Ranking nanobody variants against a haloacid dehalogenase-like hydrolase

The target is a haloacid dehalogenase-like hydrolase from Rubrobacteraceae.

Target sequence: MNVFFDIQGTLVCGGRARPHVREVFETLTREGHRVYLWSSGGRAYANSAAALLGVEDLVLECFSKSSYLPVSVDFVVDDYPDLVAMHGGHTVPFFDGDPEDDGLLAALDAVRKAAANGYSPDG

Starting nanobody sequence: EVQLVESGGGLVQPGGSLTLSCAASGFTVSDAMMAWYRQAPGKKRELVAYIVIDGGTSYMKSVKGRFTISRDNAKNSVYLQMNSLRAEDTAVYYCAARGLYSPDRYWGQGTLVTVSS

Co-folded model of the target and the binder:
């Protein structure tokens, strides 16, 4: 699946990374998924976040949030529940900087469940 | 103080068109994710369309191709052009705003759209 991660409130809080970002992205890639970032702040912001997180080697491309991307949005990981409802995926709690946060591990489990159940974004 | 004021709702026949407007104050619309939601009687409020800071747009499946969200930075306003209206589009439409760095959302009071023969 093409798995899209939001940034602010999902992967970072200010300049602080949510725990397990690289571990989750490595695991998703190993399991045959494609990892993308997207942001309401735009492509340049998303590219800077991939560098900050040290995951540029695992992220295929960064985008601005849009319905008109050149790749399908199969699964969204986002702290904004209404966006997840619109696009399909998993809602994480807004990341507030807690170093013991496990929200991305729960997101990984959600991707695995969707893949095991034959998830299809086309319906 | 953040304020969002919707206007342009009304009664329209099926197949008709309306333009909704959302005038914002207390912040700059190009610094936020701006959205239109709707709530039909007895249903949960649902995200209809959004426009992000750099201008990217998205739509719920049932309105894509019929509705267009747009932004006018000079007027600090957001619009929803609704074409080919159907009875199921009948709802109170709300303008909403969310900054990049906060989960908080700001809401307008809503404007009623009724699509009926």
């Amino acid at each position: 699946m093409n798995v899209f991660f939001d940034i602010q409130g999902t992967l970072v809080c200010g300049g602080r990374a949510r725990p397990h970002v690289r571990e989750v992205f490595e695991t998703l890639t190993r399991e045959g998924h494609r990892v993308y970032l997207w942001s309401s702040g735009g492509r340049a912001y998303a590219n800077s976040a991939a560098a900050l997180l040290g995951v540029e080697d695992l992220v295929l491309e960064c985008f601005s949030k849009s319905s008109y991307l050149p790749v399908s949005v199969d699964f969204v990981v986002d702290d904004y529940p209404d966006l997840v409802a619109m696009h399909g995926g998993h809602t994480v709690p807004f990341f507030d900087g807690d170093p013991e946060d496990d929200g991305l591990l729960a997101a990984l489990d959600a991707v695995r469940k969707a893949a095991a159940n034959g998830y299809s974004p086309d319906g | 103080e953040v304020q969002l004021v919707e206007s342009g709702g009304g009664l329209v026949q099926p197949g008709g068109s309306l333009t909704l407007s959302c005038a914002a104050s207390g912040f700059t619309v190009s610094d936020a994710m701006m959205a239109w939601y709707r709530q039909a009687p007895g249903k949960k409020r649902e995200l209809v369309a959004y426009i992000v800071i750099d201008g990217g747009t998205s739509y719920m499946k049932s309105v894509k191709g019929r509705f267009t969200i747009s932004r006018d930075n000079a007027k600090n306003s957001v619009y929803l052009q609704m074409n080919s209206l159907r009875a199921e589009d009948t709802a109170v439409y709300y303008c909403a705003a969310r900054g990049l760095y906060s989960p908080d959302r700001y809401w307008g009071q809503g404007t009623l759209v009724t699509v009926s023969s």

Every structure and binding outcome described here is a computational prediction rather than a measurement.

Trial 1. What happens when the binder's CDR2 loop takes the mutation D54Y (numbering each chain sequentially)? Result: a large predicted loss. In the starting design, D54 rests against target G42 and hydrogen bonds to target S64. A tyrosine ring may be too bulky for this spot, but the variant cannot be placed reliably on the target, so its contacts are unknown. The starting design remains the running best.

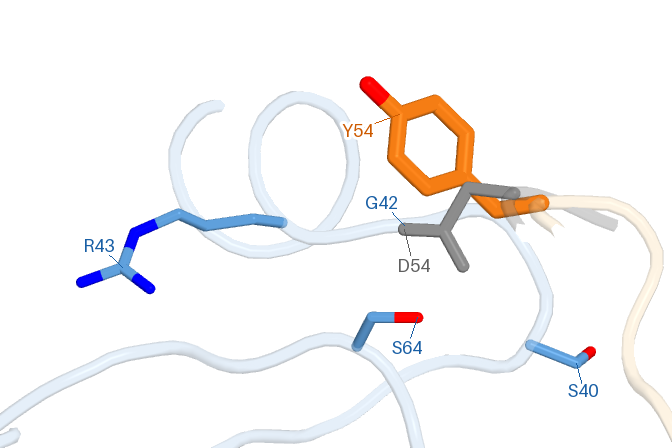
D54Y near target S40, G42, R43 and S64, with the old side chain in gray, the new one in orange and target residues in blue. In every panel, a dashed line is a polar contact in that particular model; the description keeps to bonds found in a majority of the models.

Trial 2. How does D54I/R98G fare, changing CDR2 and CDR3 together? Result: it is expected to reduce affinity sharply. Isoleucine cannot make the side-chain hydrogen bond to target S64, while glycine gives up R98's salt bridge to target D79 and its packing against Y80. No dependable binding geometry emerges, and either mutation could be responsible.

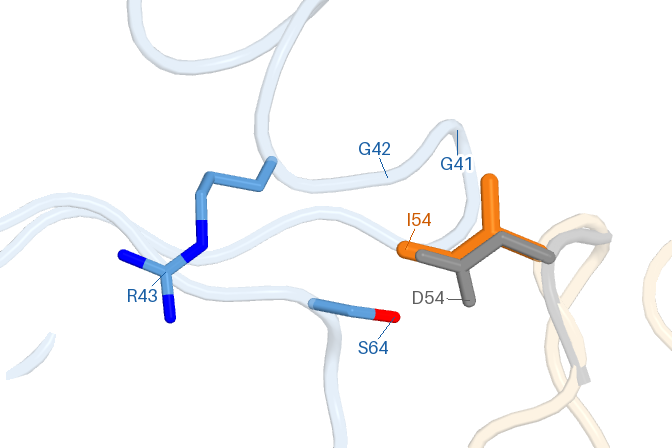
D54I laid onto the earlier design's pose, beside target G41, G42, R43 and S64.

Trial 3. What comes of Y50L/L100I, in CDR2 and CDR3? Result: a predicted loss. Binder Y50 lies across target K65, L83 and M86 and hydrogen bonds to H87, whereas leucine packs only against target Y80. In CDR3, isoleucine keeps L100's contact with target Q8 but loses G41 and Y45. Binder M33 also parts from target L83, and binder R105 from target Y80. Thinner packing at both mutated sites is a plausible cause.

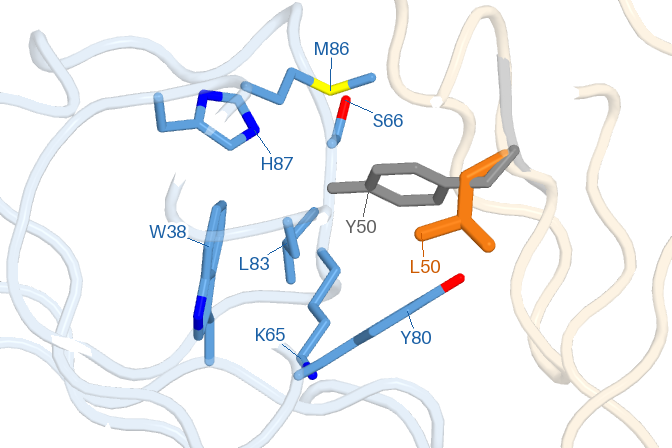
Y50L among target K65, Y80, L83, M86 and H87.

Trial 4. How does the binder respond to S58T/Y101H? Result: the pair is expected to reduce affinity. In CDR2, threonine keeps the hydrogen bond to the backbone of target S67, but loses serine's bond to that residue's side chain and its packing against S66 and S67. Neighbouring binder Y59 loses touch with target Y68. In CDR3, H101 still meets target Q8 and adds a hydrogen bond. The contacts cast suspicion on the branched threonine, without isolating it.

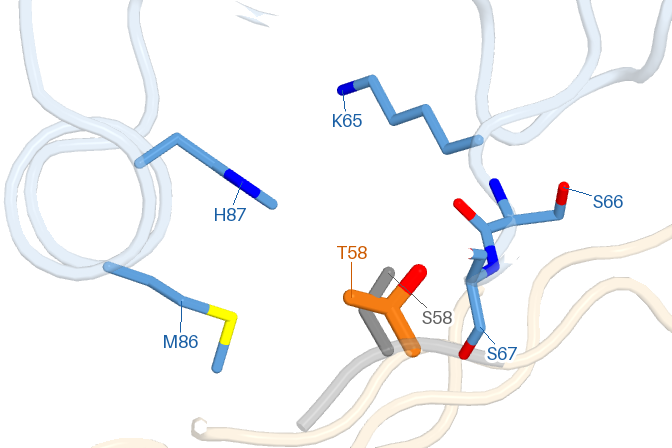
S58T beside target S66, S67, M86 and H87.

Trial 5. What do two new tyrosines, V52Y/L100Y, do? Result: the predicted loss is large. Binder V52 in CDR2 sits against target S40, and L100 in CDR3 meets target Q8, G41 and Y45. Both mutations add bulk around the same target loop and might crowd it, though the modelled complex is too uncertain to show this.

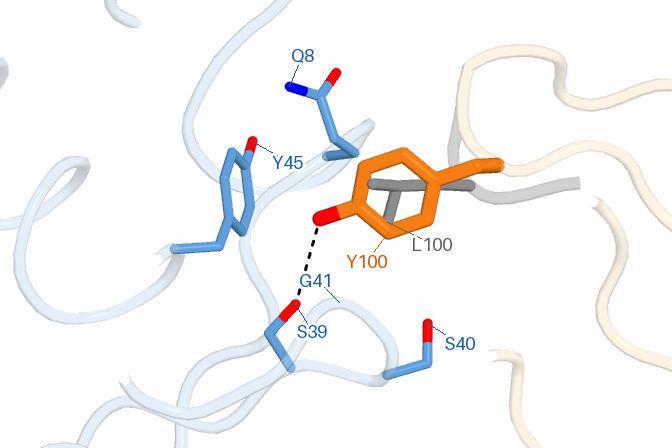
L100Y near target Q8, S40, G41 and Y45.

Trial 6. What if the same CDR3 tyrosine has a different partner, in Y59F/L100Y? Result: a predicted loss. In CDR2, F59 preserves the backbone hydrogen bond to target S67 and the packing against Y68. Binder Y100 keeps leucine's contacts and adds hydrogen bonds to target S39 and Y45, so the contacts do not explain the decline. Because Y100 finds a place here, V52Y seems the likelier source of the heavier loss in trial 5.

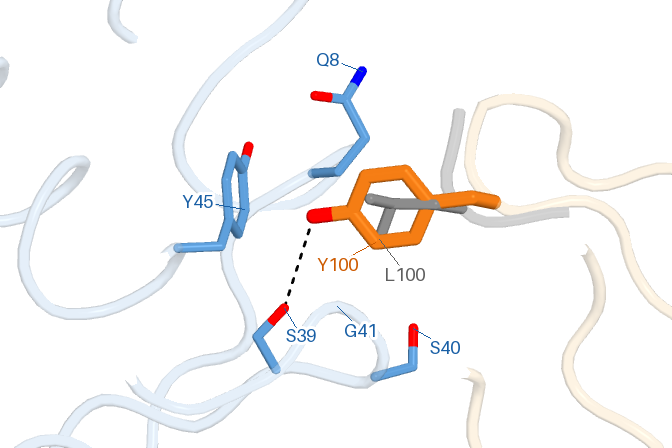
L100Y with target Q8, S39, G41 and Y45.

Trial 7. What is the effect of removing a CDR2 hydroxyl with S58A? Result: a predicted gain. Alanine stays against target S66 and S67 while giving up both of serine's hydrogen bonds to S67. A hydroxyl must shed water to enter an interface, and these bonds may not repay that cost. S58A is carried forward in the new running best.

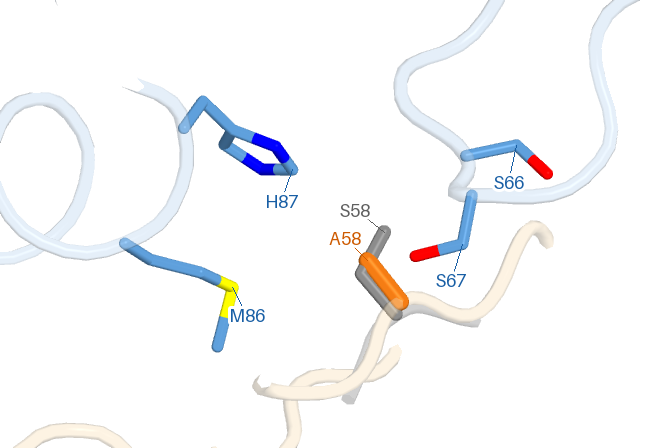
S58A next to target S66, S67, M86 and H87.

Trial 8. How does Y50E/R105L compare with that design? Result: it is expected to reduce affinity greatly. Glutamate puts a negative charge where the CDR2 ring covered target K65, L83, M86 and H87, a partly hydrophobic surface. In CDR3, R105 packs against target Y80 and forms a salt bridge with D82, which leucine cannot do. Either change could hurt, and the prediction offers no trustworthy arrangement to inspect.

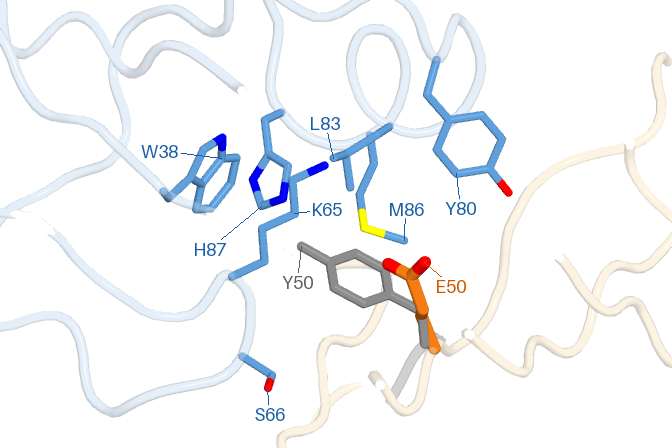
Y50E among target K65, L83, M86 and H87.

Trial 9. What follows from D54S/Y59W, both in CDR2? Result: a predicted loss. Binder S54 retains the hydrogen bond to target S64 and adds a backbone bond to S40, but leaves G42. Binder W59 keeps tyrosine's contacts and also leans on target S67, while binder L100 picks up target Q8. However, binder K64 loses its hold on target S67 and Y68, and binder M33 loses target S40. These indirect costs may outweigh the additions.

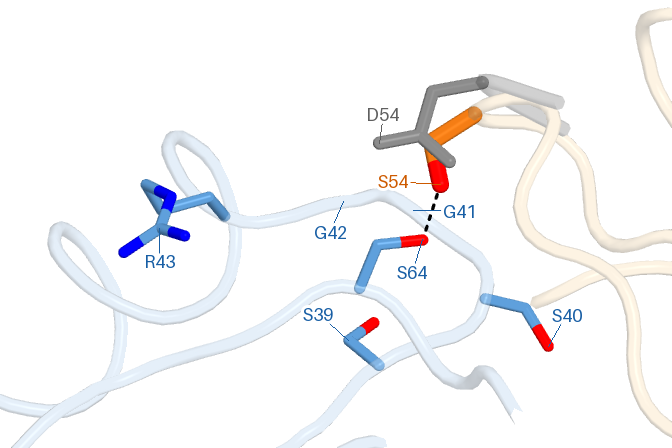
D54S near target S40, G42 and S64.

Trial 10. Where does another CDR2 pair, Y50L/I53T, rank? Result: far below the running best, a large predicted loss. Leucine only grazes target L83, abandoning the broad patch that tyrosine covered. Binder T53 keeps the backbone pairing with target S40 and adds a hydrogen bond there, but loses isoleucine's packing against S40 and G41. Binder L100 gains contact with target S40, apparently too little to offset the lost packing.

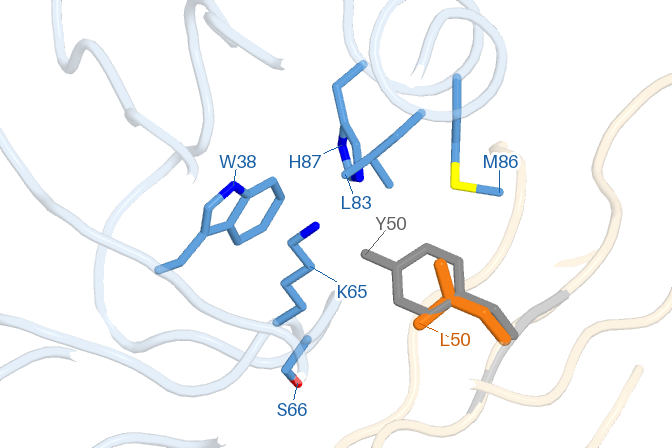
Y50L with target W38, K65, L83, M86 and H87.

Trial 11. What does G56S/L100F bring? Result: it is expected to enhance affinity. In the running best, L100 in CDR3 packs only against target G41, while phenylalanine spans target Q8, G41 and Y45. A flat hydrophobic ring plausibly covers this surface better. In CDR2, G56 merely brushes target S64 and K65, and serine adds a hydrogen bond to S64. This trial alone cannot divide the credit, and both mutations join the running best.

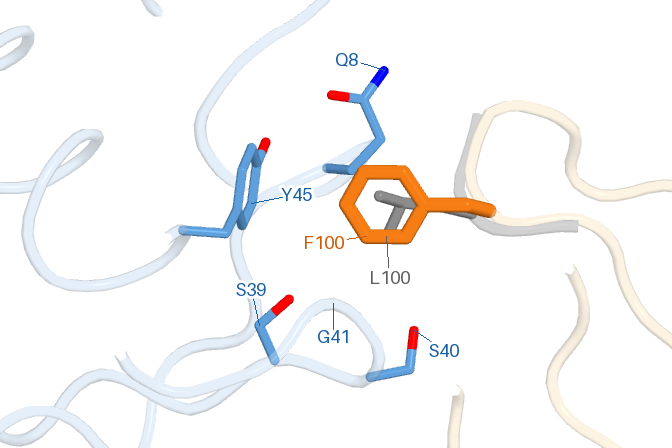
L100F beside target Q8, G41 and Y45.

Trial 12. Does P103Q in CDR3 alter the picture? Result: predicted affinity is about the same. Proline and glutamine both rest against target F94, which suggests that this contact does not depend on proline's rigid ring. The running best keeps P103.

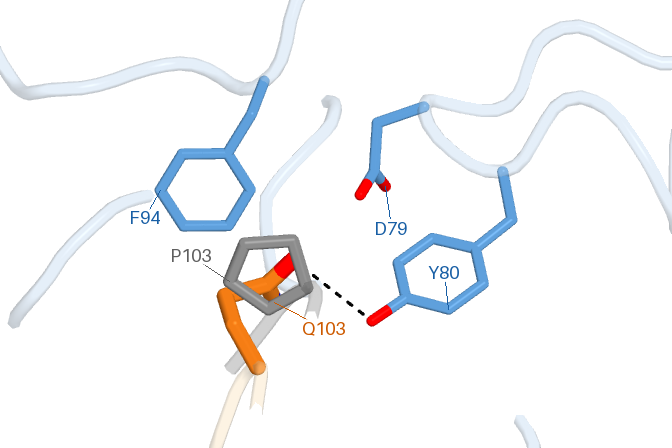
P103Q near target D79, Y80 and F94.

Trial 13. What happens with A58S/R105P? Result: the pair gives a predicted loss. The restored CDR2 serine packs against target S66 and S67 as alanine does. In CDR3, proline makes no lasting contact with the target, forfeiting arginine's packing against Y80 and salt bridge with D82. Both mutations may contribute, since trial 7 already favors alanine over serine at binder position 58.

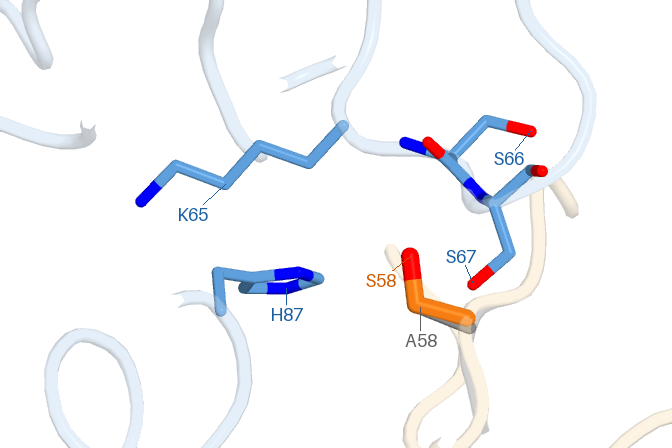
A58S beside target K65, S66, S67 and H87.

Trial 14. How do the larger side chains of Y50W/P103R fare? Result: they are expected to reduce affinity substantially. Binder Y50 fits against target K65, L83, M86 and H87, and P103 against target F94, but the variant settles into no credible binding mode. With glutamine tolerated at 103, the oversized tryptophan is a reasonable suspect, although arginine's length and charge could matter too.

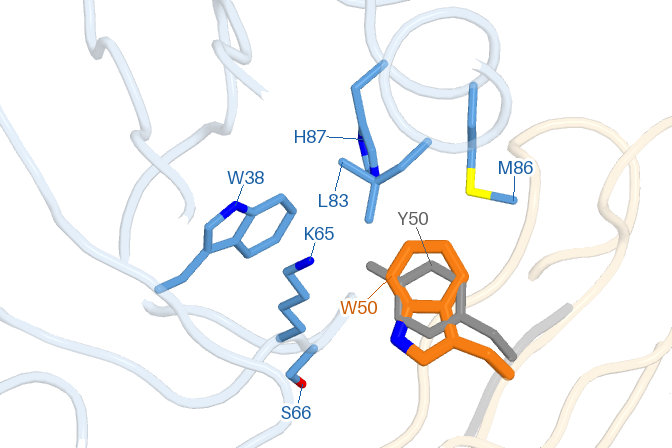
Y50W among target W38, K65, L83, M86 and H87.

Trial 15. What about Y101H/R105W, both in CDR3? Result: a predicted loss. Histidine hardly reaches target Q8, which tyrosine packs against. Tryptophan keeps contact with target Y80 but has no salt bridge to D82, and binder R98 loses its own packing against target Y80. The large ring may disturb R98, though the weakened Q8 contact is also a candidate.

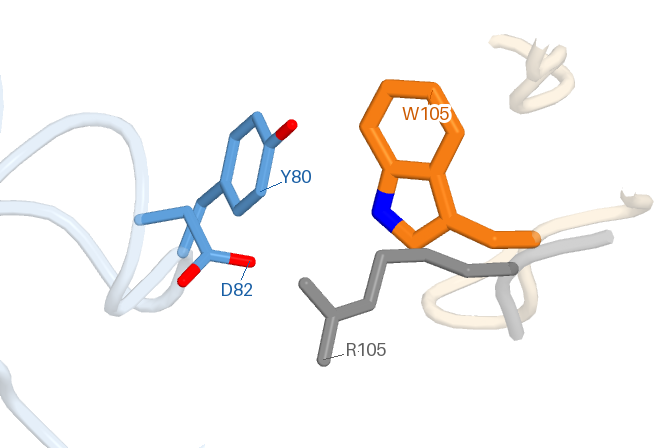
R105W next to target Y80 and D82.

Trial 16. What does A58S/R105D do, reversing a charge in CDR3? Result: a large predicted loss follows. Binder S58 hydrogen bonds to the backbone of target S66 and S67 but packs only against S66. Aspartate holds neither of arginine's target partners, Y80 and D82. This variant differs from that of trial 13 only at position 105, so the steeper loss points to aspartate, probably through repulsion from target D82.

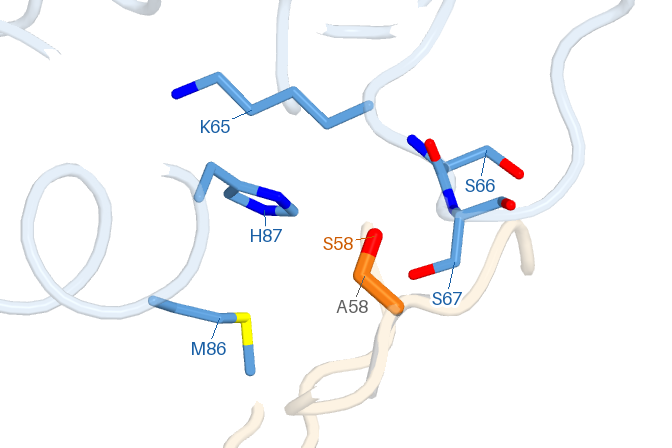
A58S with target S66, S67, M86 and H87.

Trial 17. How does M33L/R105H, spanning CDR1 and CDR3, compare? Result: a predicted gain. Leucine packs against target Y80, as methionine does in the running best. Histidine gives up the salt bridge to target D82, but keeps the packing against Y80 and adds a hydrogen bond to it. The salt bridge is therefore dispensable in this setting, and a better fit around target Y80 may explain the gain. Neither mutation is tested alone, and both enter the running best.

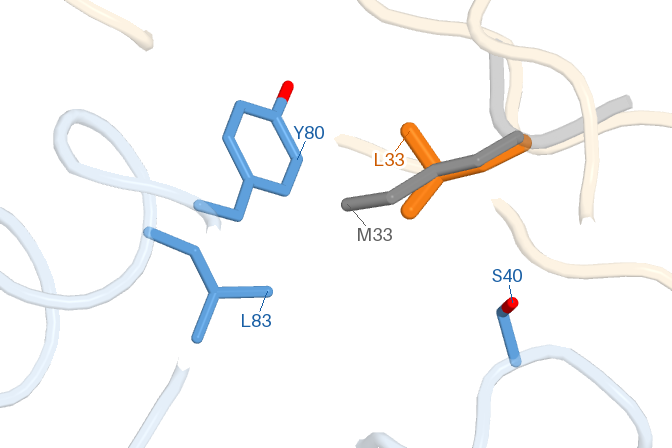
M33L near target S40, Y80 and L83.

Trial 18. What changes when S56G returns a glycine to CDR2? Result: essentially no predicted change. In the running best, S56 only skims target S64, K65 and S66, and glycine similarly skims S64 and K65. Binder D54 regains contact with target G42. Serine seems to add little, which suggests that L100F supplies most of the gain in trial 11. The running best retains S56.

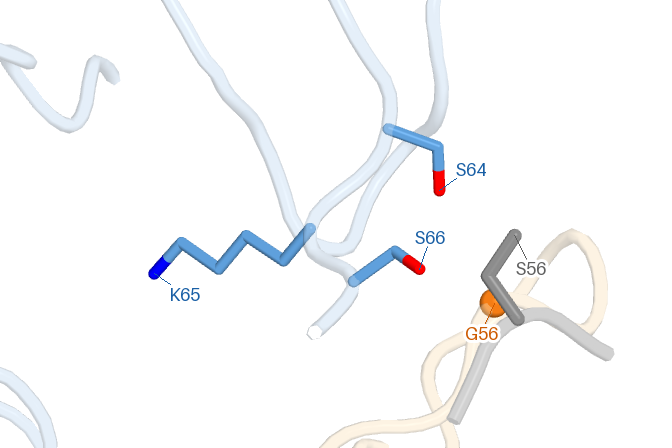
S56G beside target S64, K65 and S66.

The best design overall comes from trial 17 and carries M33L/G56S/S58A/L100F/R105H. Together these mutations give a large predicted gain over the start, and the interface is modelled with confidence.

Final nanobody sequence: EVQLVESGGGLVQPGGSLTLSCAASGFTVSDALMAWYRQAPGKKRELVAYIVIDGSTAYMKSVKGRFTISRDNAKNSVYLQMNSLRAEDTAVYYCAARGFYSPDHYWGQGTLVTVSS

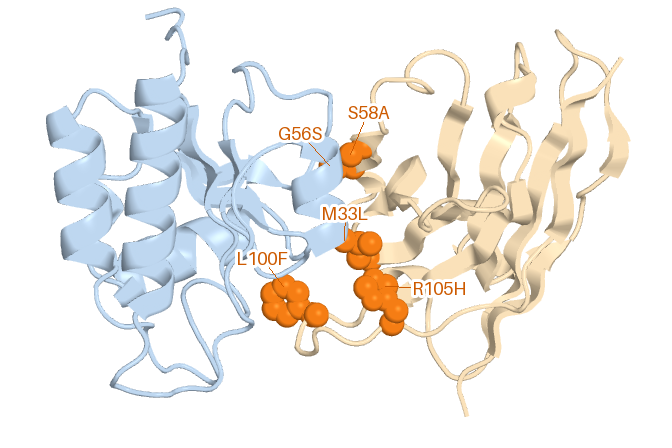
The whole final complex, with the target in pale blue, the binder in pale orange and the side chains that differ from the start as orange spheres.

What does this target want from a binder? The predictions favor broad coverage of its helical patch at D82, L83, M86 and H87. Binder Y50 supplies a ring and a hydrogen bond there, supported by framework residues Y37, L47 and M60. Every variant with leucine, glutamate or tryptophan at position 50 shows a predicted loss, though each carries a second mutation.

Along the target's loops, the favored CDR2 makes backbone hydrogen bonds, from binder I53 to target S40 and from binder T57 and Y59 to target S67. It keeps compact hydrophobic side chains at 52 and 53, aspartate at 54 facing target S64, and a small nonpolar alanine at 58.

In CDR3, the predictions favor R98 paired with target D79 and phenylalanine at 100 across target Q8, G41 and Y45. Around target Y80, they favor binder H105 together with L33 from CDR1. Binder position 56 accepts glycine or serine, and 103 accepts proline or glutamine.

The predictions argue against a bulky ring at binder position 54, probably also at 52, and against a negative charge at 105. They also caution against judging a mutation by its hydrogen bonds alone: several variants add one and rank lower, while S58A gives up its bonds and is expected to enhance affinity.